A methionine, its flexible, sulfur-bearing side chain set among the nonpolar residues of neighbouring helices, lies at the heart of a nanobody's modelled site on the flagellar protein FliS from Bacillales. All structures and binding outcomes described here are computed; none comes from an assay.

The target sequence is: MAIINPYQTYQQNSVMTASPQELTLMLYSGSVKFIKIAKRAMNDKNFQEKNTNIIKAQNIILELRSTLNSDIDMSTGLEQMYEYMYSRLLEANMKNDLEALEEVETLMTDMRNTWKQAMALARKN

The starting nanobody is: QLQLVESGGGLVQAGGSMRLSCAASRNVRGLFMGWHRQAPGKQRELVAKIFSSYKNYADSVKGRFTISRDNTKNTVYLQMNSLKVEDTAVYYCAADEFYIQAIYWGQGTQVTVSS

Numbering runs sequentially along each chain, without an antibody scheme. The methionine is target Met81, and the binder surrounds it with Phe32 from CDR1 and Phe51 and Tyr54 from CDR2. Nearby, binder Ser52 hydrogen-bonds to target Asp110, while CDR3 spans the target from Ile72 and Thr76 to Trp115 and Ala118. Each mutant is made from, and compared with, the running best, initially this design.

Phe51Ile, in CDR2, is predicted to bind more weakly. The phenylalanine rests against target Met81, Asp110 and Met111, whereas isoleucine retains only Met111. Binder Phe32 and Phe98 also lose some packing, which suggests that the shorter, branched side chain supports its surroundings less well than the ring.

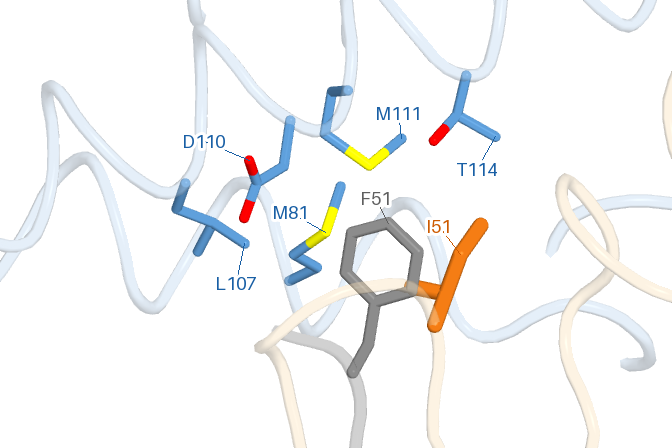
Phe51Ile beside target Met81, Asp110 and Met111, with the old side chain gray, the new one orange and target residues blue. Dashes in these pictures mark polar contacts in a single prediction; some don't hold up in repeat predictions, and the text doesn't count them.

The mutant pairing Phe51Asn with Tyr54Trp comes out behind in the prediction. The small, polar asparagine only grazes the target methionines, and the tryptophan reaches target Gln80 but gives up Leu107. The whole pose shifts, and neither substitution can be judged separately.

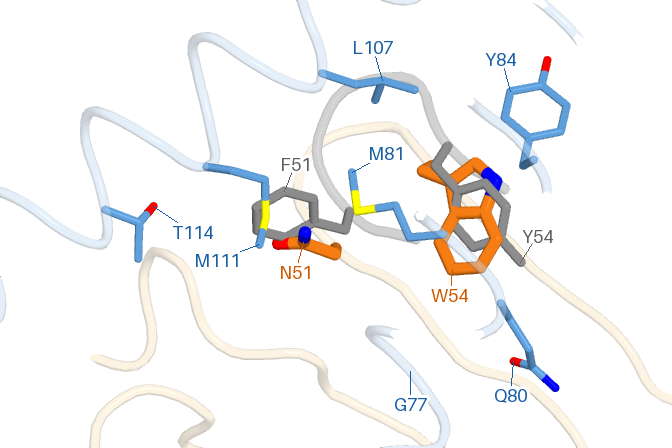
Phe51Asn and Tyr54Trp with target Gln80, Met81, Tyr84 and Met111.

Ser52Pro in CDR2 and Tyr99Phe in CDR3 together give much weaker predicted binding. Proline removes the hydroxyl that bonded to target Asp110 and constrains the backbone, while phenylalanine strips the hydroxyl from a ring lying against target Thr114 and Ala118. No reliable pose emerges, so the new contacts are unknown.

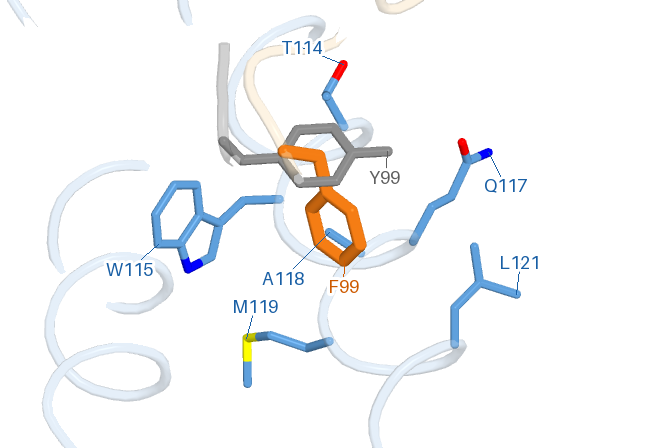
Tyr99Phe, laid onto the earlier pose, near target Thr114, Trp115 and Ala118.

With Tyr54Met and the CDR3 substitution Gln101Val, the design falls far behind in the prediction. The tyrosine had covered target Met81, Tyr84 and Leu107, and the glutamine had reached target Ile72. Losing a ring and shortening a side chain could both matter, but this complex cannot be modelled with confidence.

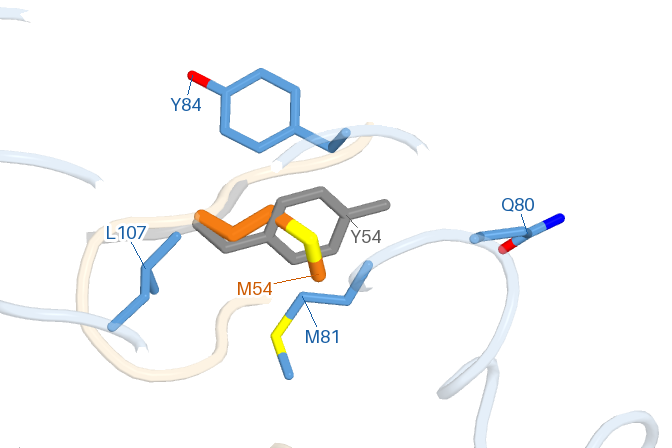
Tyr54Met, superimposed on the earlier pose, with target Gln80, Met81, Tyr84 and Leu107.

Phe51Ile combined with Ser53His is predicted to bind far more weakly. Binder Ser53, in CDR2, only brushes target Glu103 and Leu107. Since Phe51Ile alone costs less, the bulkier histidine probably adds a penalty, although the placement is too uncertain to show how.

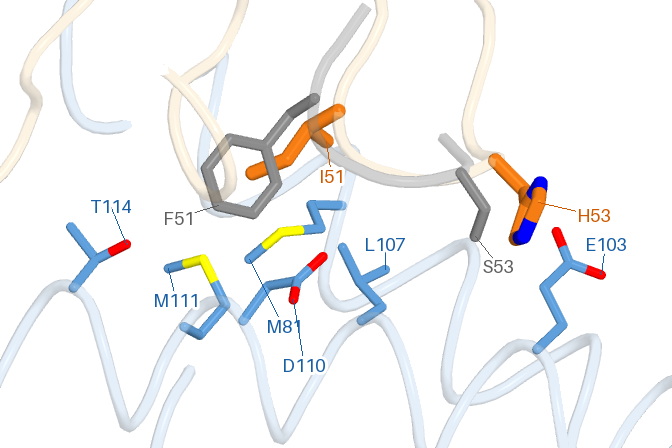
Phe51Ile and Ser53His with target Met81, Glu103, Leu107 and Met111.

The prediction puts Ser53Asn with Tyr54Gly far behind, again without a dependable pose. Glycine removes the ring that lay on target Met81 and Tyr84 and may loosen the loop, but the asparagine's share is unresolved.

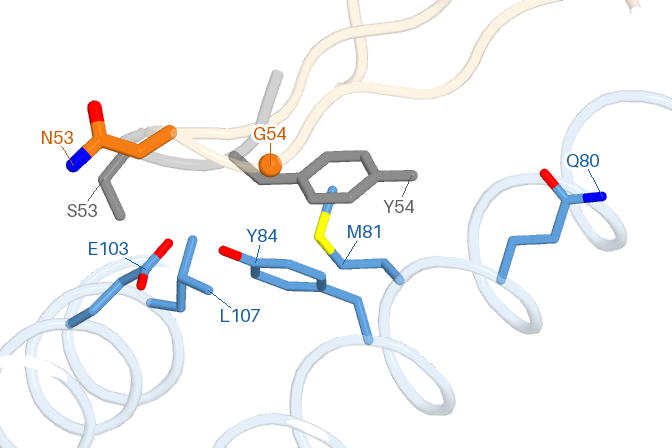
Ser53Asn and Tyr54Gly with target Met81, Tyr84, Glu103 and Leu107.

Ser53Thr combined with Tyr54Trp is predicted to bind more tightly. The tryptophan keeps the tyrosine's contacts with target Met81, Tyr84 and Leu107 and adds Gln80, while the threonine merely skims target Glu103, Thr106 and Leu107. Binder Phe32 also gains target Gly77. Broader coverage by the indole is a plausible cause, though the two substitutions are not separated. Both pass into the new running best.

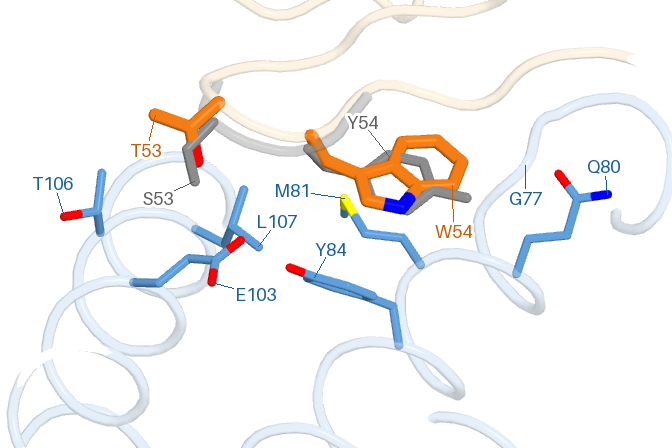
Ser53Thr and Tyr54Trp with target Gln80, Met81, Tyr84, Thr106 and Leu107.

Ser52Gly leaves predicted binding about the same and is not kept. The hydrogen bond to target Asp110 disappears, and binder Trp54 loses target Leu107. New contacts may compensate: binder Arg29 meets target Asp110, the backbone of binder Gly30 bonds to target Thr114, and binder Phe51 reaches target Leu107.

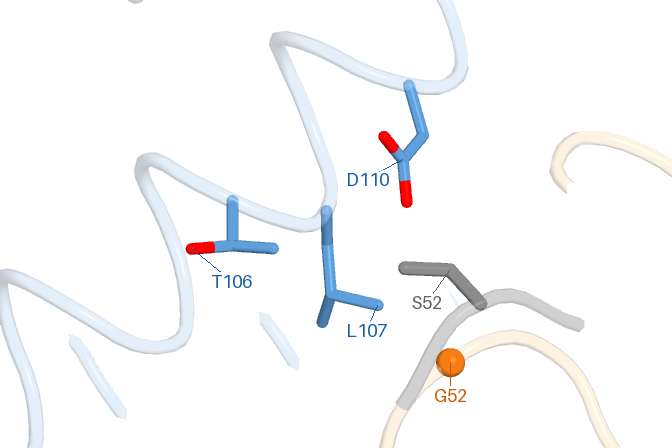
Ser52Gly near target Thr106, Leu107 and Asp110.

Ile103Trp, in CDR3, comes out behind in the prediction. The isoleucine only grazes target Ser75, and the much larger tryptophan finds no lasting partner. So small a change in contacts does not explain the loss.

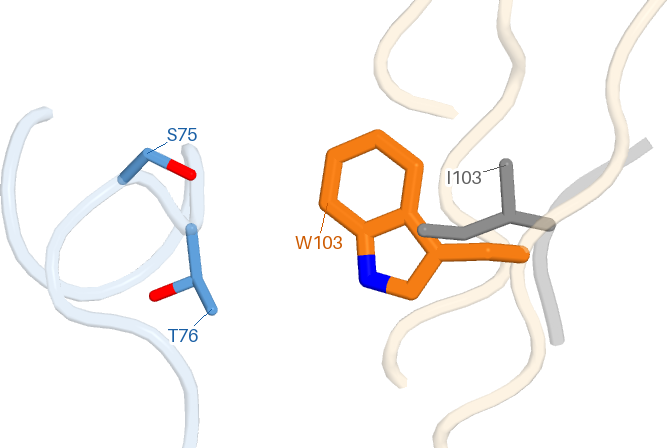
Ile103Trp with target Ser75 and Thr76.

A mutant carrying Ser52Tyr and Thr53Val is predicted to bind much more weakly. A large ring replaces the serine bonded to target Asp110, and valine exchanges the threonine's hydroxyl for a methyl group. Crowding against the target helix is possible, but there is no trustworthy pose to confirm it.

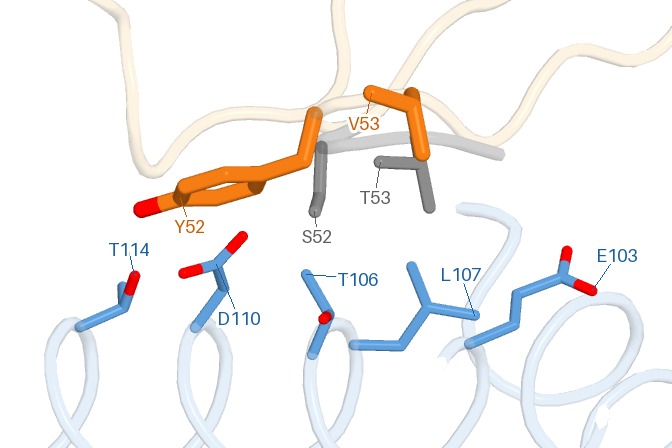
Ser52Tyr and Thr53Val, laid onto the earlier pose, with target Glu103, Thr106, Leu107 and Asp110.

For Phe51Lys, the prediction is weaker binding. Lysine still lies along target Met81 and Met111 and forms a salt bridge with Asp110, which loses its hydrogen bond to binder Ser52. The charge pair apparently fails to repay the loss of a flat, nonpolar ring against the methionines.

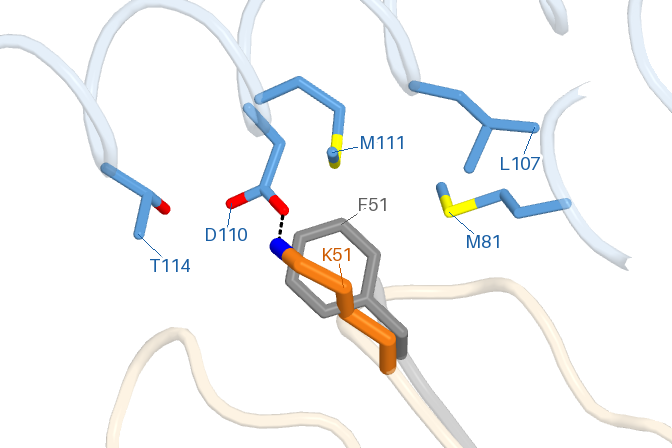
Phe51Lys beside target Met81, Asp110 and Met111.

Arg29Gly in CDR1, together with Phe51Val, comes out behind in the prediction. The arginine's marginal contact with target Asp110 vanishes, and valine scarcely reaches target Met81 and Met111. This agrees with the other replacements of binder Phe51, although the glycine may contribute.

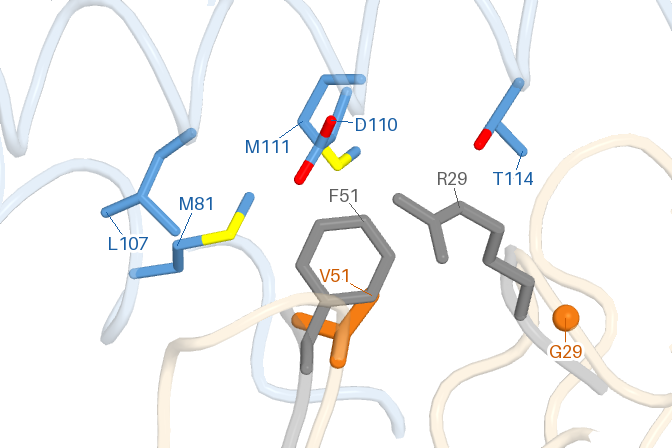
Arg29Gly and Phe51Val with target Met81, Asp110 and Met111.

Asp96Arg, in CDR3, is about level with the running best in the prediction and is not carried forward. Aspartate lies against target Thr76 and bonds to its backbone; arginine contacts both Thr76 and Ser75 and bonds to the latter. Amid small gains and losses elsewhere, this polar stretch of the target seems to accept either charge.

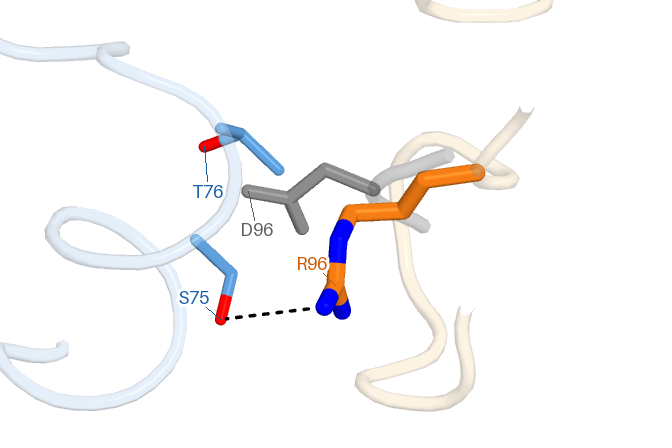
Asp96Arg beside target Ser75 and Thr76.

Glu97Asp, also in CDR3, is predicted to bind far more tightly and becomes the running best. Neither acid makes steady contact with the target, but the neighbours rearrange. Binder Phe98 trades target Thr76 for Tyr28, and binder Tyr99 trades target Thr114 for Gln21 and Met119. Removing one methylene may therefore change how the loop settles. The same Tyr99 exchange occurs in the mutants containing Phe51Asn and Phe51Val, however, so it cannot alone explain the gain.

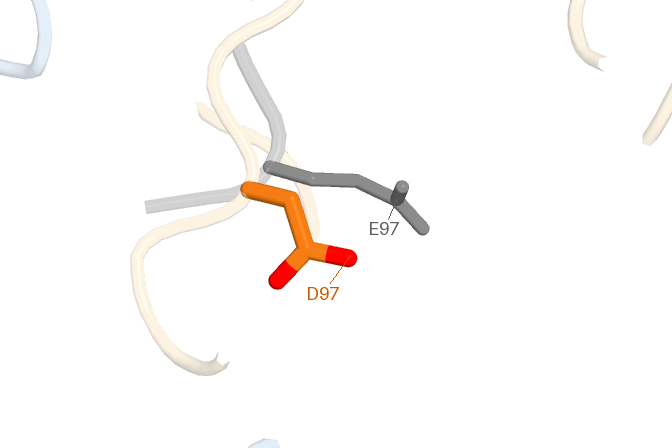
Glu97Asp, with no target residue close enough to be drawn.

Asn56Asp in CDR2 and Ile103Tyr in CDR3 jointly weaken predicted binding. The asparagine's hydrogen bond to target Gln80 fades to a glancing contact, perhaps because aspartate lacks the amide donor. The isoleucine, which in the running best rests on target Asp73, gives way to a ring with no stable partner. Binder Asp96 and Phe98 also lose packing against target Thr76 and Tyr28, respectively. Either substitution could be responsible.

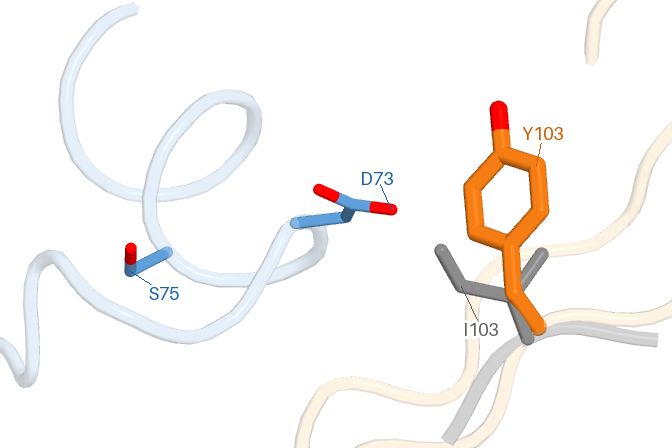
Ile103Tyr near target Asp73 and Ser75.

Phe98Val, in CDR3, comes out ahead in the prediction and is kept. The phenylalanine touches target Tyr28, Leu78, Met111, Thr114 and Trp115, whereas valine meets only Thr76 and Leu78. Binder Phe32 meanwhile leaves target Gly77 and gains Met111. The smaller residue may let its neighbours seat better, but the contacts offer no clear explanation.

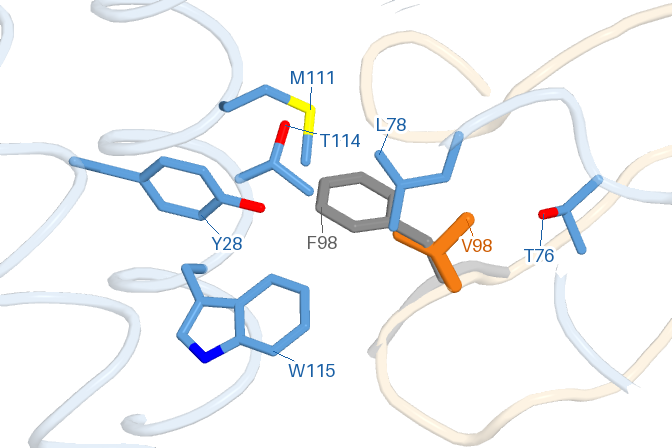
Phe98Val with target Tyr28, Thr76, Leu78, Met111 and Trp115.

The best design overall carries Ser53Thr, Tyr54Trp, Glu97Asp and Phe98Val. It is predicted to bind far more tightly than the start, and its interface is modelled with confidence.

Its sequence is: QLQLVESGGGLVQAGGSMRLSCAASRNVRGLFMGWHRQAPGKQRELVAKIFSTWKNYADSVKGRFTISRDNTKNTVYLQMNSLKVEDTAVYYCAADDVYIQAIYWGQGTQVTVSS

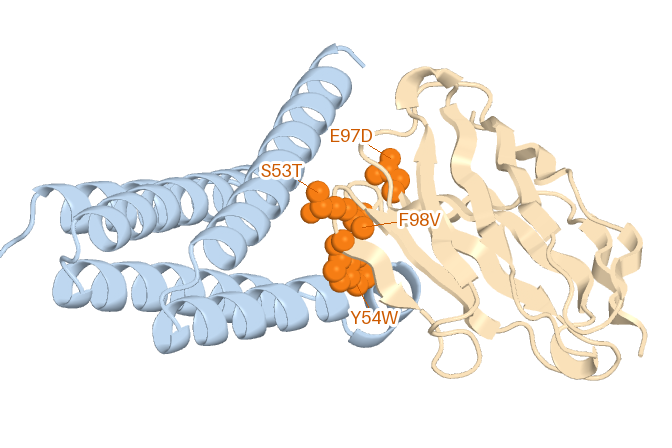
The final complex, with the target pale blue, the binder pale orange and the side chains that differ from the start as orange spheres.

Against FliS, the predictions favor an aromatic cover over target Met81 and its nonpolar neighbours. Binder Phe32 and Phe51 share target Met81 and Met111, and binder Trp54, introduced alongside Thr53, spreads across target Gln80, Tyr84 and Leu107. Hydrogen bonds border this patch, from binder Ser52 to target Asp110, binder Asn56 to target Gln80, and binder Lys49 to the backbone of target Ser75. In CDR3, they favor the shorter acid at position 97 and a compact hydrophobic residue at 98, with Tyr99 lying against target Gln21, Trp115, Ala118 and Met119. Binder position 96 tolerates arginine, and 52 tolerates glycine.

The clearest thing to avoid is replacing binder Phe51 with a smaller aliphatic, polar or charged residue, even one that gains a salt bridge. Large aromatics at binder position 103 find no steady partner. Proline or tyrosine at 52, histidine at 53 and loss of the ring at 54 all accompany large predicted losses, although each is seen only alongside a second substitution.